# Antibody Fv design against a bacterial DUF1844 domain-containing protein

Target: MLASAEEVGVSARPEISFNALVVSLATSAAVHLGDVVDSSSGKRQSPNIEAAGHMLDLLVVLADKTKGNLTPGEEVFLTRVLKELRMRYAEACNSGGSATP

Starting Fv, with heavy (HC) and light (LC) chains each numbered sequentially: VH: EVQLVESGAEVKKPGASVKVSCKASGYVFVLFPIHWVRQAPGQRLEWMGWIGPIDDKTKYSQKFQDRVTITRDTSASTAYMELSSLRSEDTAIYYCARAGNPYGAYYYGGLGSFIDYWGQGTLVTVSS VL: QSALTQPASVSGSPGQSITISCTGTSSDVRNLNYVSWFQQHPGKAPKLMLYDVSKRLSGVSSRFSGSKSGNTASLTISGLQAEDEADYYCSSPLSDGKYVFGGGTKLTVL

Predicted structure:
């Protein structure tokens, strides 16, 4: 590690949880959709639909592989994240002029 | 494009409560914290609190913790700030603002926790 | 309480450089490693200019730069222009997960 949690502006160590894993992966998709300023460049990326779809597919695999093994809170959160990501992905696809993916 | 659109101006009497809404669009709302910040006329920015993506965890300024409640409805992409027991010194513009989250470091060197988008502000006037 | 301290006002003439300071006193402000700077014109919401001390948001003029030394973060505006007249705020996350703004600095362009 080149930097500690204190150097990057978080408390000692952020808790690692299933929901934090979901947020980490889903945020990568949001970056590809242009929802977030890229911290290193200071610039919002142009949407990369293929990469965003790829990250969404990884979350779907995660959902499938954890089915029946999530707490109720974890299941609700993952379901909500997937729903919002799918809606944003569909919006991004339609802005590109495609009728269907 | 990210947009945060707040509810309209409010006029309240001392002792009442106010609830300001902040409707978000153009990003995956559930993933990012929302801050609430106020500014009395001619005065400085004053941080009130935030609500985060993990289990709707909240943090409040010590000054406001007994009177403020921040919530969100992710199905409506809307955050709320409720301030109770209003006083005349609570007259201010109330802003919502989005920030990055600390958990997104994996693919692009980290999300900063910095506030990057602001709502237009909601004027709340507290007068007799 | 842990605060970020800014001068109340600074002034400069067109074409000059000015510096606005933001002083924190402890590790409560994360050693000023995560300072952001906001510009606010009258009647408008604040606008993010810099983050993580010195990183410039895309679209922000290179006339705006940031640094830190010791317990002080600094915003420097070179080639001062009339439209730079505004209020400027620094901010930082706190070690307990809360957040703070500095008191703000009114920049007057003479």
């Amino acid at each position: 590690m080149l930097a500690s949690a204190e150097e990057v502006g978080v408390s000692a160590r952020p808790e690692i949880s299933f929901n934090a894993l979901v947020v980490s992966l889903a945020t990568s998709a949001a970056v590809h959709l242009g929802d977030v300023v890229d911290s290193s460049s200071g610039k919002r990326q142009s949407p990369n639909i293929e990469a965003a779809g790829h990250m969404l597919d990884l979350l779907v695999v995660l959902a499938d592989k954890t089915k029946g093994n999530l707490t109720p809170g974890e299941e609700v959160f993952l379901t909500r994240v997937l729903k919002e990501l799918r809606m944003r992905y569909a919006e991004a696809c339609n802005s590109g002029g495609s009728a269907t993916p | 494009e990210v947009q945060l659109v707040e509810s309209g101006a409010e006029v309240k009497k001392p002792g009442a409560s106010v609830k300001v809404s902040c409707k978000a669009s153009g990003y995956v709302f559930v993933l990012f914290p929302i801050h609430w910040v106020r500014q009395a006329p001619g005065q400085r920015l004053e941080w009130m609190g935030w609500i985060g993506p993990i289990d709707d965890k909240t943090k409040y300024s010590q000054k406001f913790q007994d009177r403020v409640t921040i919530t969100r409805d992710t199905s409506a992409s809307t955050a709320y700030m409720e301030l109770s027991s209003l006083r005349s010194e609570d007259t201010a513009i109330y802003y919502c603002a989005r920030a990055g989250n600390p958990y997104g470091a994996y693919y692009y060197g980290g999300l900063g926790s910095f506030i990057d988008y602001w709502g237009q502000g909601t004027l709340v006037t507290v007068s007799s | 309480q842990s605060a970020l301290t800014q001068p109340a006002s600074v002034s400069g003439s067109p074409g000059q450089s000015i510096t606005i300071s933001c002083t924190g006193t402890s590790s409560d402000v994360r050693n000023l490693n995560y300072v952001s700077w906001f510009q606010q014109h009258p009647g408008k919401a604040p606008k993010l200019m810099l983050y993580d001390v010195s990183k410039r948001l895309s679209g922000v003029s290179s006339r705006f730069s940031g640094s830190k030394s010791g317990n002080t973060a600094s915003l420097t505006i070179s080639g001062l222009q009339a439209e730079d007249e505004a209020d400027y705020y620094c901010s930082s996350p706190l070690s307990d997960g809360k957040y703070v703004f500095g008191g703000g600095t009114k920049l007057t362009v003479l």

All structures and binding changes described here come from computation, not experiment.

## 1. HC G104V, HC F114K, LC L57D

In CDR-H3, HC G104 grazes target S24 and T27, and HC F114 grazes target V37. LC L57 in CDR-L2 rests against V37. Predicted binding is weaker, so the starting design remains the baseline. The Fv moves, HC V104 finds no steady partner, HC K114 hydrogen-bonds to the V37 backbone and LC D57 only brushes target S39. Replacing two hydrophobic neighbours of V37 with charges may be the cost.

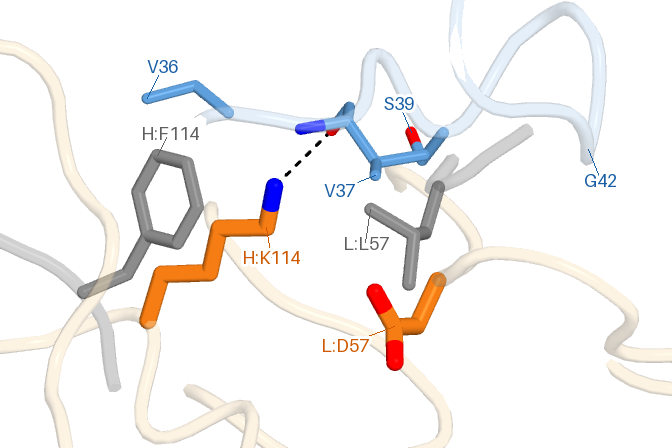
HC F114K and LC L57D near target V37 and S39, with old side chains gray, new ones orange and target residues blue. In every panel, a dashed line is a polar contact in that particular model; a bond that most other predictions lack is treated as absent in the text.

## 2. HC G110Y, LC R56L, LC S95F

HC G110 (CDR-H3) has no steady contact, LC R56 (CDR-L2) skims target S41 and G42, and LC S95 (CDR-L3) skims target S11. The candidate underperforms in silico. Both new rings reach target V10, but LC L56 is idle, and the shifted Fv loses contacts with target S39 and K43. The added bulk may pull the light chain off that loop.

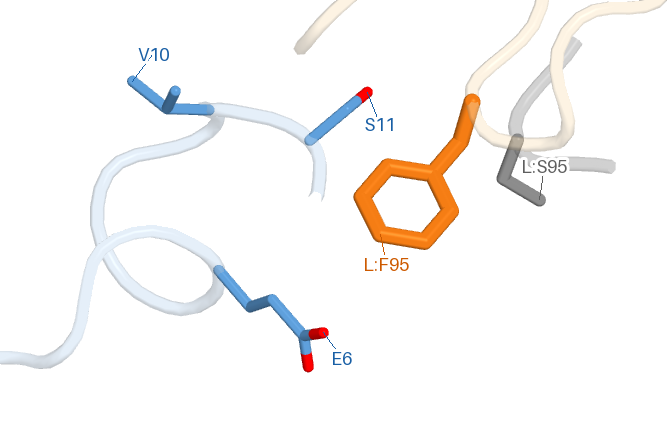
LC S95F with target E6, V10 and S11.

## 3. HC Y103V

This CDR-H3 tyrosine lightly touches target P14, V23 and S24. Predicted binding is about unchanged, and the baseline stays. Valine meets target T27, and in a shifted pose HC Y106 gains target V23 while hydrogen bonds to target N19 and R80 disappear. Gains and losses seem to cancel.

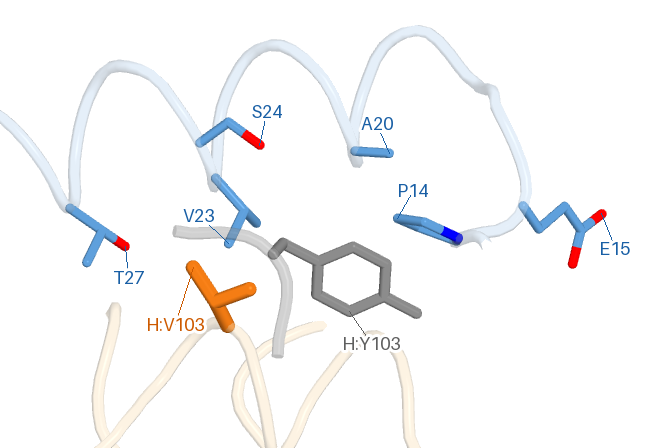
HC Y103V with target P14, V23, S24 and T27.

## 4. HC D55Q

HC D55 in CDR-H2 hydrogen-bonds to target N19. The substitution is expected to hurt. The Fv shifts and glutamine only brushes target N19 and G73, suggesting that the shorter, charged side chain fits this bond better.

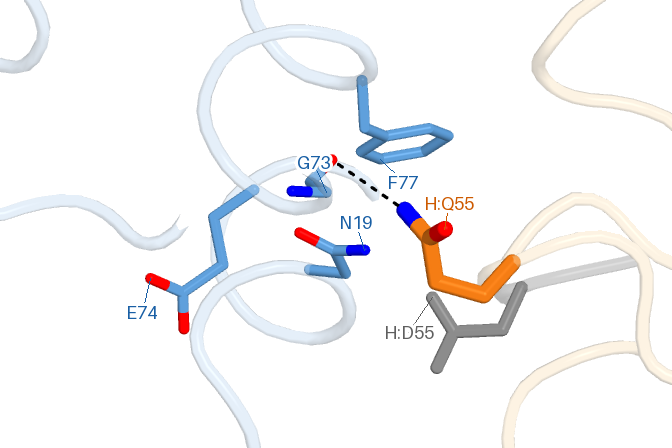
HC D55Q with target N19, G73 and F77.

## 5. HC G104L, LC R56W

HC G104 lies loosely by target S24 and T27, and LC R56 by target S41 and G42. The candidate is level with the baseline in silico and is not kept. Leucine finds no partner and tryptophan stays peripheral. As the Fv moves, a salt bridge from HC D56 to target R80 appears, perhaps offset by lost N19 contacts and by the positive HC R72 nearing R80.

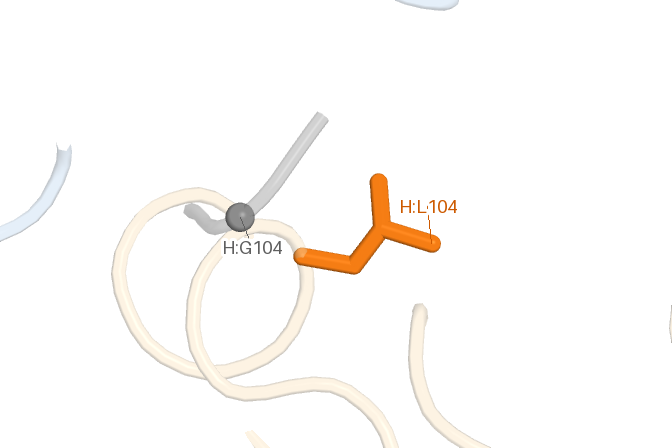
HC G104L, with the old binder overlaid on the new pose and no target residue near enough to draw.

## 6. HC P102I, HC Y107M, LC S58F

HC P102 and Y107 in CDR-H3 have no steady contacts. LC S58 in CDR-L2 shares a backbone hydrogen bond with target G42 and lies against K43. Predicted binding is stronger, and this becomes the baseline. HC I102 meets target T27, HC M107 meets target P14 and A20, and LC F58 keeps the serine's contacts. The Fv resettles, bringing HC I54 against target F77, R80 and V81 while backbone bonds to E84 are lost. Extra hydrophobic burial plausibly helps, though no substitution is isolated.

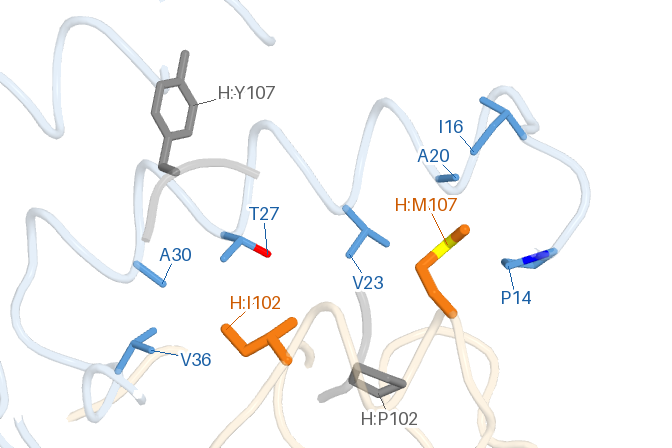
HC Y107M and P102I with target P14, A20 and T27, the old binder overlaid on the new pose.

## 7. HC Y27F

HC Y27 in CDR-H1 lies against target D35. The candidate outperforms the baseline in silico by a wide margin and replaces it. Phenylalanine keeps the same contact, so the contacts do not explain the gain. One possibility is that the hydroxyl is costly to bury here.

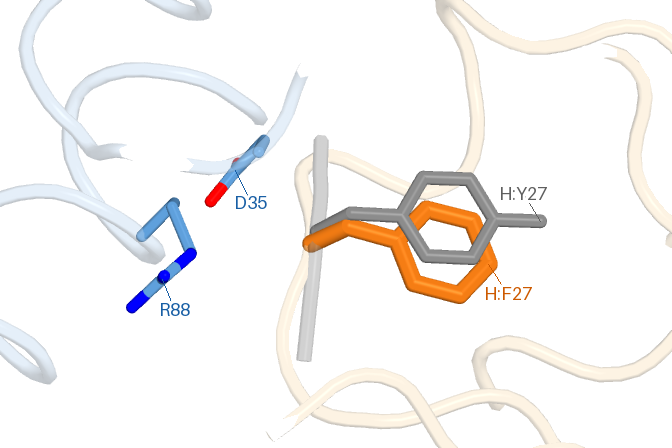
HC Y27F with target D35 and R88.

## 8. HC G100D, HC I102P

In CDR-H3, HC G100 grazes target V36, and HC I102, here returned to proline, contacts target T27. The pair is expected to help, and both are carried forward. HC D100 nestles against target V36 and V37 and hydrogen-bonds to the V37 backbone, while HC P102 touches T27 and V36. An exposed loop backbone is a natural partner for aspartate, and proline may stiffen CDR-H3.

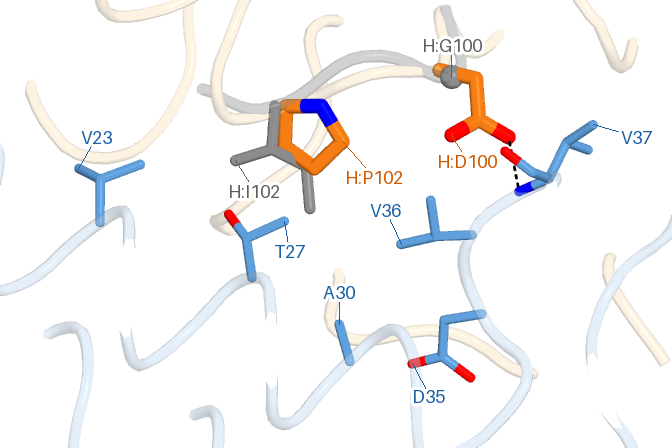
HC I102P and G100D with target T27, V36 and V37.

## 9. HC V28I, HC D100G, HC L111G

HC V28 in CDR-H1 bonds through its backbone to target D35 and sits against E84, L85 and R88. HC D100 holds target V36 and V37, and HC L111 (CDR-H3) skims target V8 and V10. Predicted binding is much weaker. HC I28 trades target L85 for A30, and both glycines make little or no contact. Losing the aspartate's bond is a likely contributor.

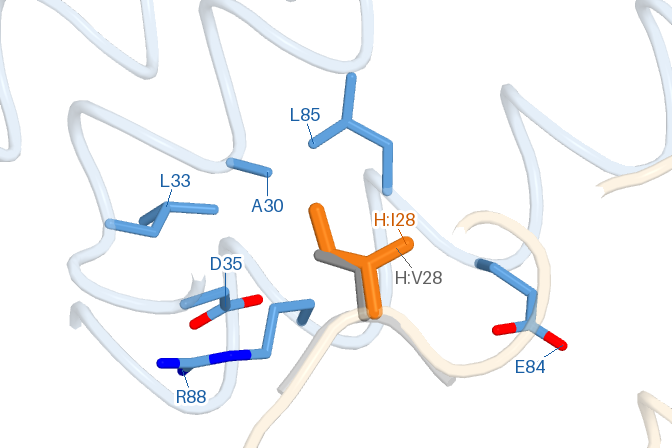
HC V28I with target A30, D35, E84, L85 and R88.

## 10. HC V30I, HC M107Y, LC F58S

HC V30 in CDR-H1 touches target R80 and E84, HC M107 touches target P14 and A20, and LC F58 touches target G42 and K43. This is expected to be a weaker binder. HC I30 and LC S58 keep the same partners, while HC Y107 adds target I16 and a bond to the P14 backbone. These contacts leave the decline unexplained.

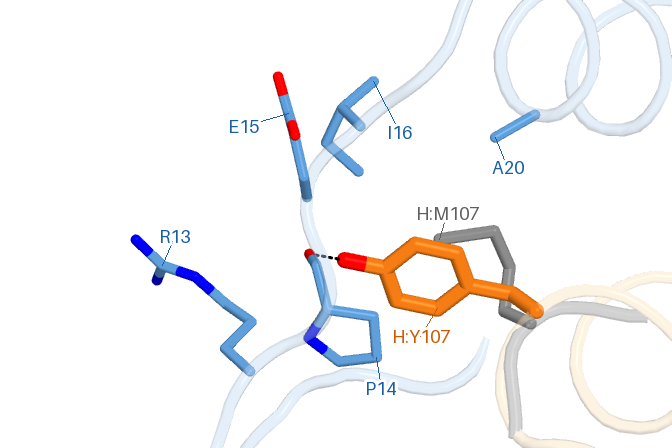
HC M107Y with target P14, I16 and A20.

## 11. HC D100G, HC Y103V, HC M107Y

HC D100 grips target V36 and V37, HC Y103 now covers target L2, V23, S24 and T27, and HC M107 meets target P14 and A20. The candidate underperforms badly in silico. Glycine loses the V37 bond, valine retains only T27, and tyrosine keeps methionine's partners. LC Y34 also releases target V8. Valine at HC 103 is tolerated in candidate 3, so either it matters more in this pose or the other substitutions carry the loss.

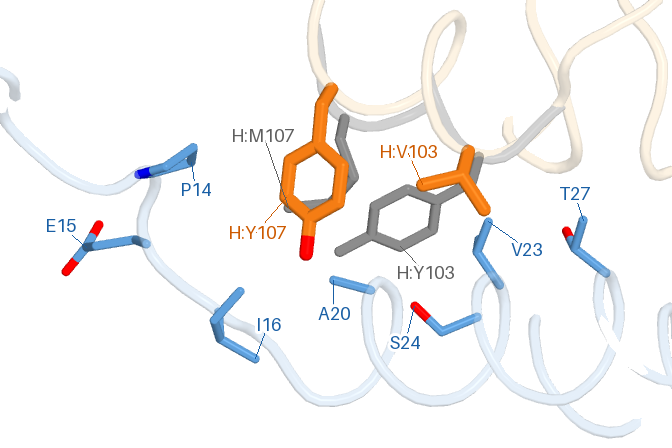
HC Y103V and M107Y with target P14, A20, V23, S24 and T27.

## 12. HC Y106P

This CDR-H3 ring spans target N19, V23 and F77. Predicted binding is far weaker. Proline makes no steady contact, the Fv shifts, and HC I54 loses target F77 and R80. The tyrosine probably anchors the Fv across two helices, though proline may also distort the loop.

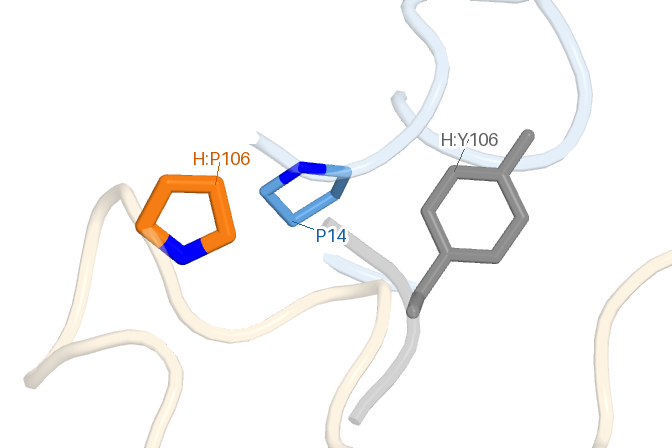
HC Y106P with target P14, the old binder overlaid on the new pose.

## 13. HC Y108E

HC Y108 in CDR-H3 bonds to the backbone of target A3 and lies against V8, V10 and P14. The substitution is expected to hurt. Glutamate only brushes P14, and LC Y34 loses target V8. A charge seems poorly suited to gathering these nonpolar N-terminal residues.

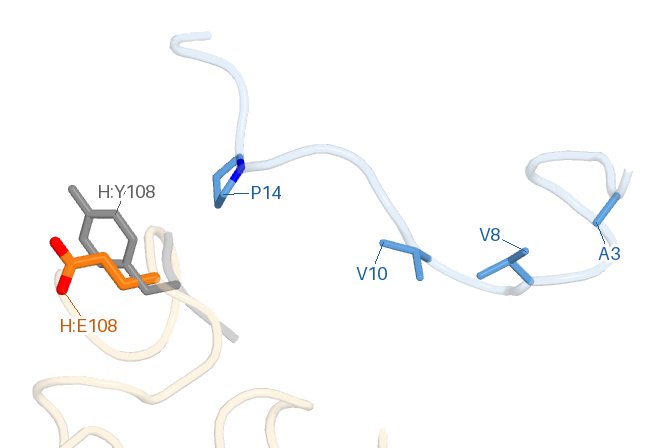
HC Y108E with target A3, V8, V10 and P14.

## 14. HC D56S

HC D56 in CDR-H2 forms a salt bridge with target R80. The candidate is expected to be a much weaker binder. Serine hardly reaches R80 and no other contact changes, which points to the charge pair as the cause.

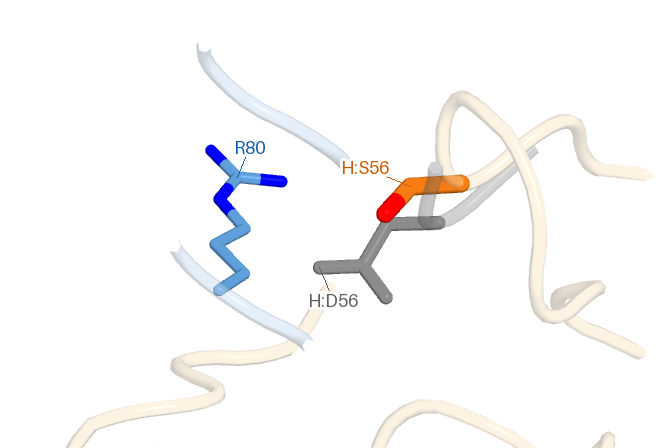
HC D56S with target R80.

## 15. HC Y103F, LC R30S

HC Y103 covers target L2, V23, S24 and T27, and LC R30 in CDR-L1 touches target G9. Predicted binding holds roughly steady, and the baseline stays. Phenylalanine gives up only L2, serine loses G9, and LC Y34 loses its bond to target V8. The hydroxyl and the arginine both appear dispensable.

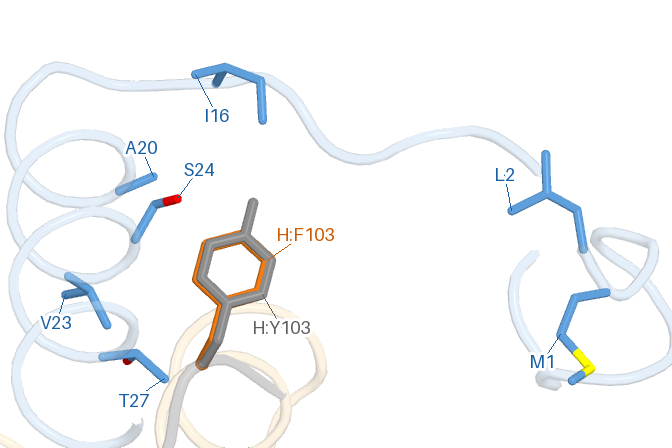
HC Y103F with target L2, V23, S24 and T27.

## 16. HC V28S, LC Y34F, LC R56S

HC V28 engages target D35, E84, L85 and R88. LC Y34 in CDR-L1 bonds to the backbone of target E7, V8 and G9, and LC R56 skims target S41 and G42. The candidate underperforms in silico. HC S28 loosens its hold, HC F27 leaves D35, and LC F34 keeps contact without the hydrogen bonds. A new backbone bond from LC S56 to target K43 apparently cannot compensate.

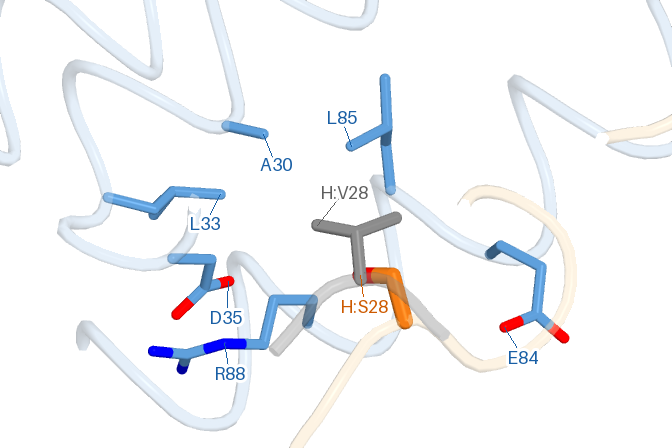
HC V28S with target D35, E84, L85 and R88.

## 17. HC D100F, HC Y103E

HC D100 bonds to target V37, and HC Y103 lies along the target helix at V23, S24 and T27. Predicted binding drops sharply. Phenylalanine touches only target V36, glutamate finds no partner, and the shifted Fv loses HC I54's contacts with target R80 and V81. Both the missing bond and a charge facing a largely nonpolar surface could contribute.

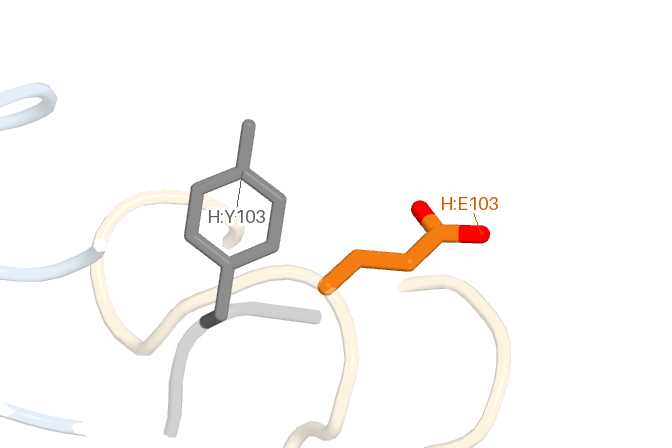
HC Y103E, with the old binder overlaid on the new pose and no target residue near enough to draw.

## 18. HC V28K, LC Y34I, LC F58W

HC V28 sits by target L85 and R88, LC Y34 bonds to the target's E7–G9 backbone, and LC F58 lies against target K43. These substitutions are expected to hurt severely. The complex cannot be modelled reliably, so the new contacts are unknown. Lysine beside R88 and the missing tyrosine hydroxyl are possible causes.

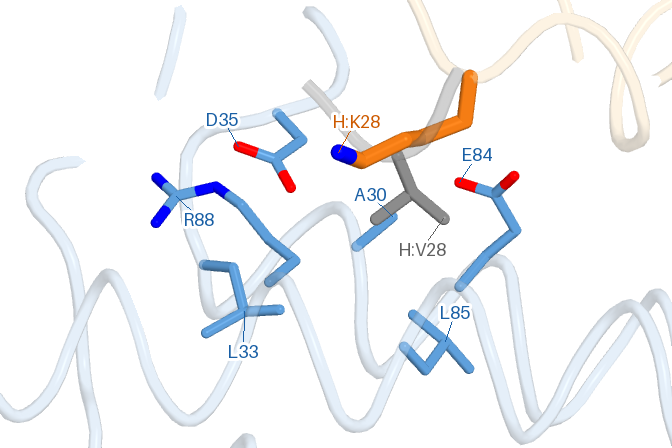
HC V28K with target D35, E84, L85 and R88.

## Final design

Candidate 8 is the best overall, with a confidently modelled interface and far stronger predicted binding than the start. It carries HC Y27F, HC G100D, HC Y107M and LC S58F.

Sequence: VH: EVQLVESGAEVKKPGASVKVSCKASGFVFVLFPIHWVRQAPGQRLEWMGWIGPIDDKTKYSQKFQDRVTITRDTSASTAYMELSSLRSEDTAIYYCARADNPYGAYMYGGLGSFIDYWGQGTLVTVSS VL: QSALTQPASVSGSPGQSITISCTGTSSDVRNLNYVSWFQQHPGKAPKLMLYDVSKRLFGVSSRFSGSKSGNTASLTISGLQAEDEADYYCSSPLSDGKYVFGGGTKLTVL

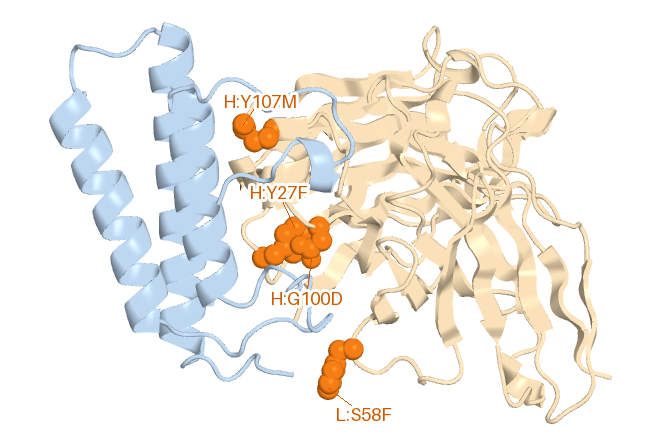
The final complex, with the target pale blue, the binder pale orange and side chains that differ from the start as orange spheres.

## What this target wants

The predictions favor an aspartate at HC 56 opposite target R80, and aromatic rings at HC 106, across target V23 and F77, and HC 108, against target V8, V10 and P14. Beside target D35, they strongly favor phenylalanine over tyrosine at HC 27. Each of these is supported by a single substitution.

Combined substitutions give less direct support for aspartate at HC 100, bonding to the target V37 backbone, with hydrophobic HC F114 and LC L57 nearby. They also favor keeping valine at HC 28, methionine at HC 107 and tyrosine at LC 34. HC 103 tolerates phenylalanine as well as tyrosine.

The predictions argue against putting charges on the nonpolar patches, proline at HC 106, and glycine or phenylalanine at HC 100. Candidates with extra bulk at HC 104, HC 110 or LC 95 show no predicted benefit.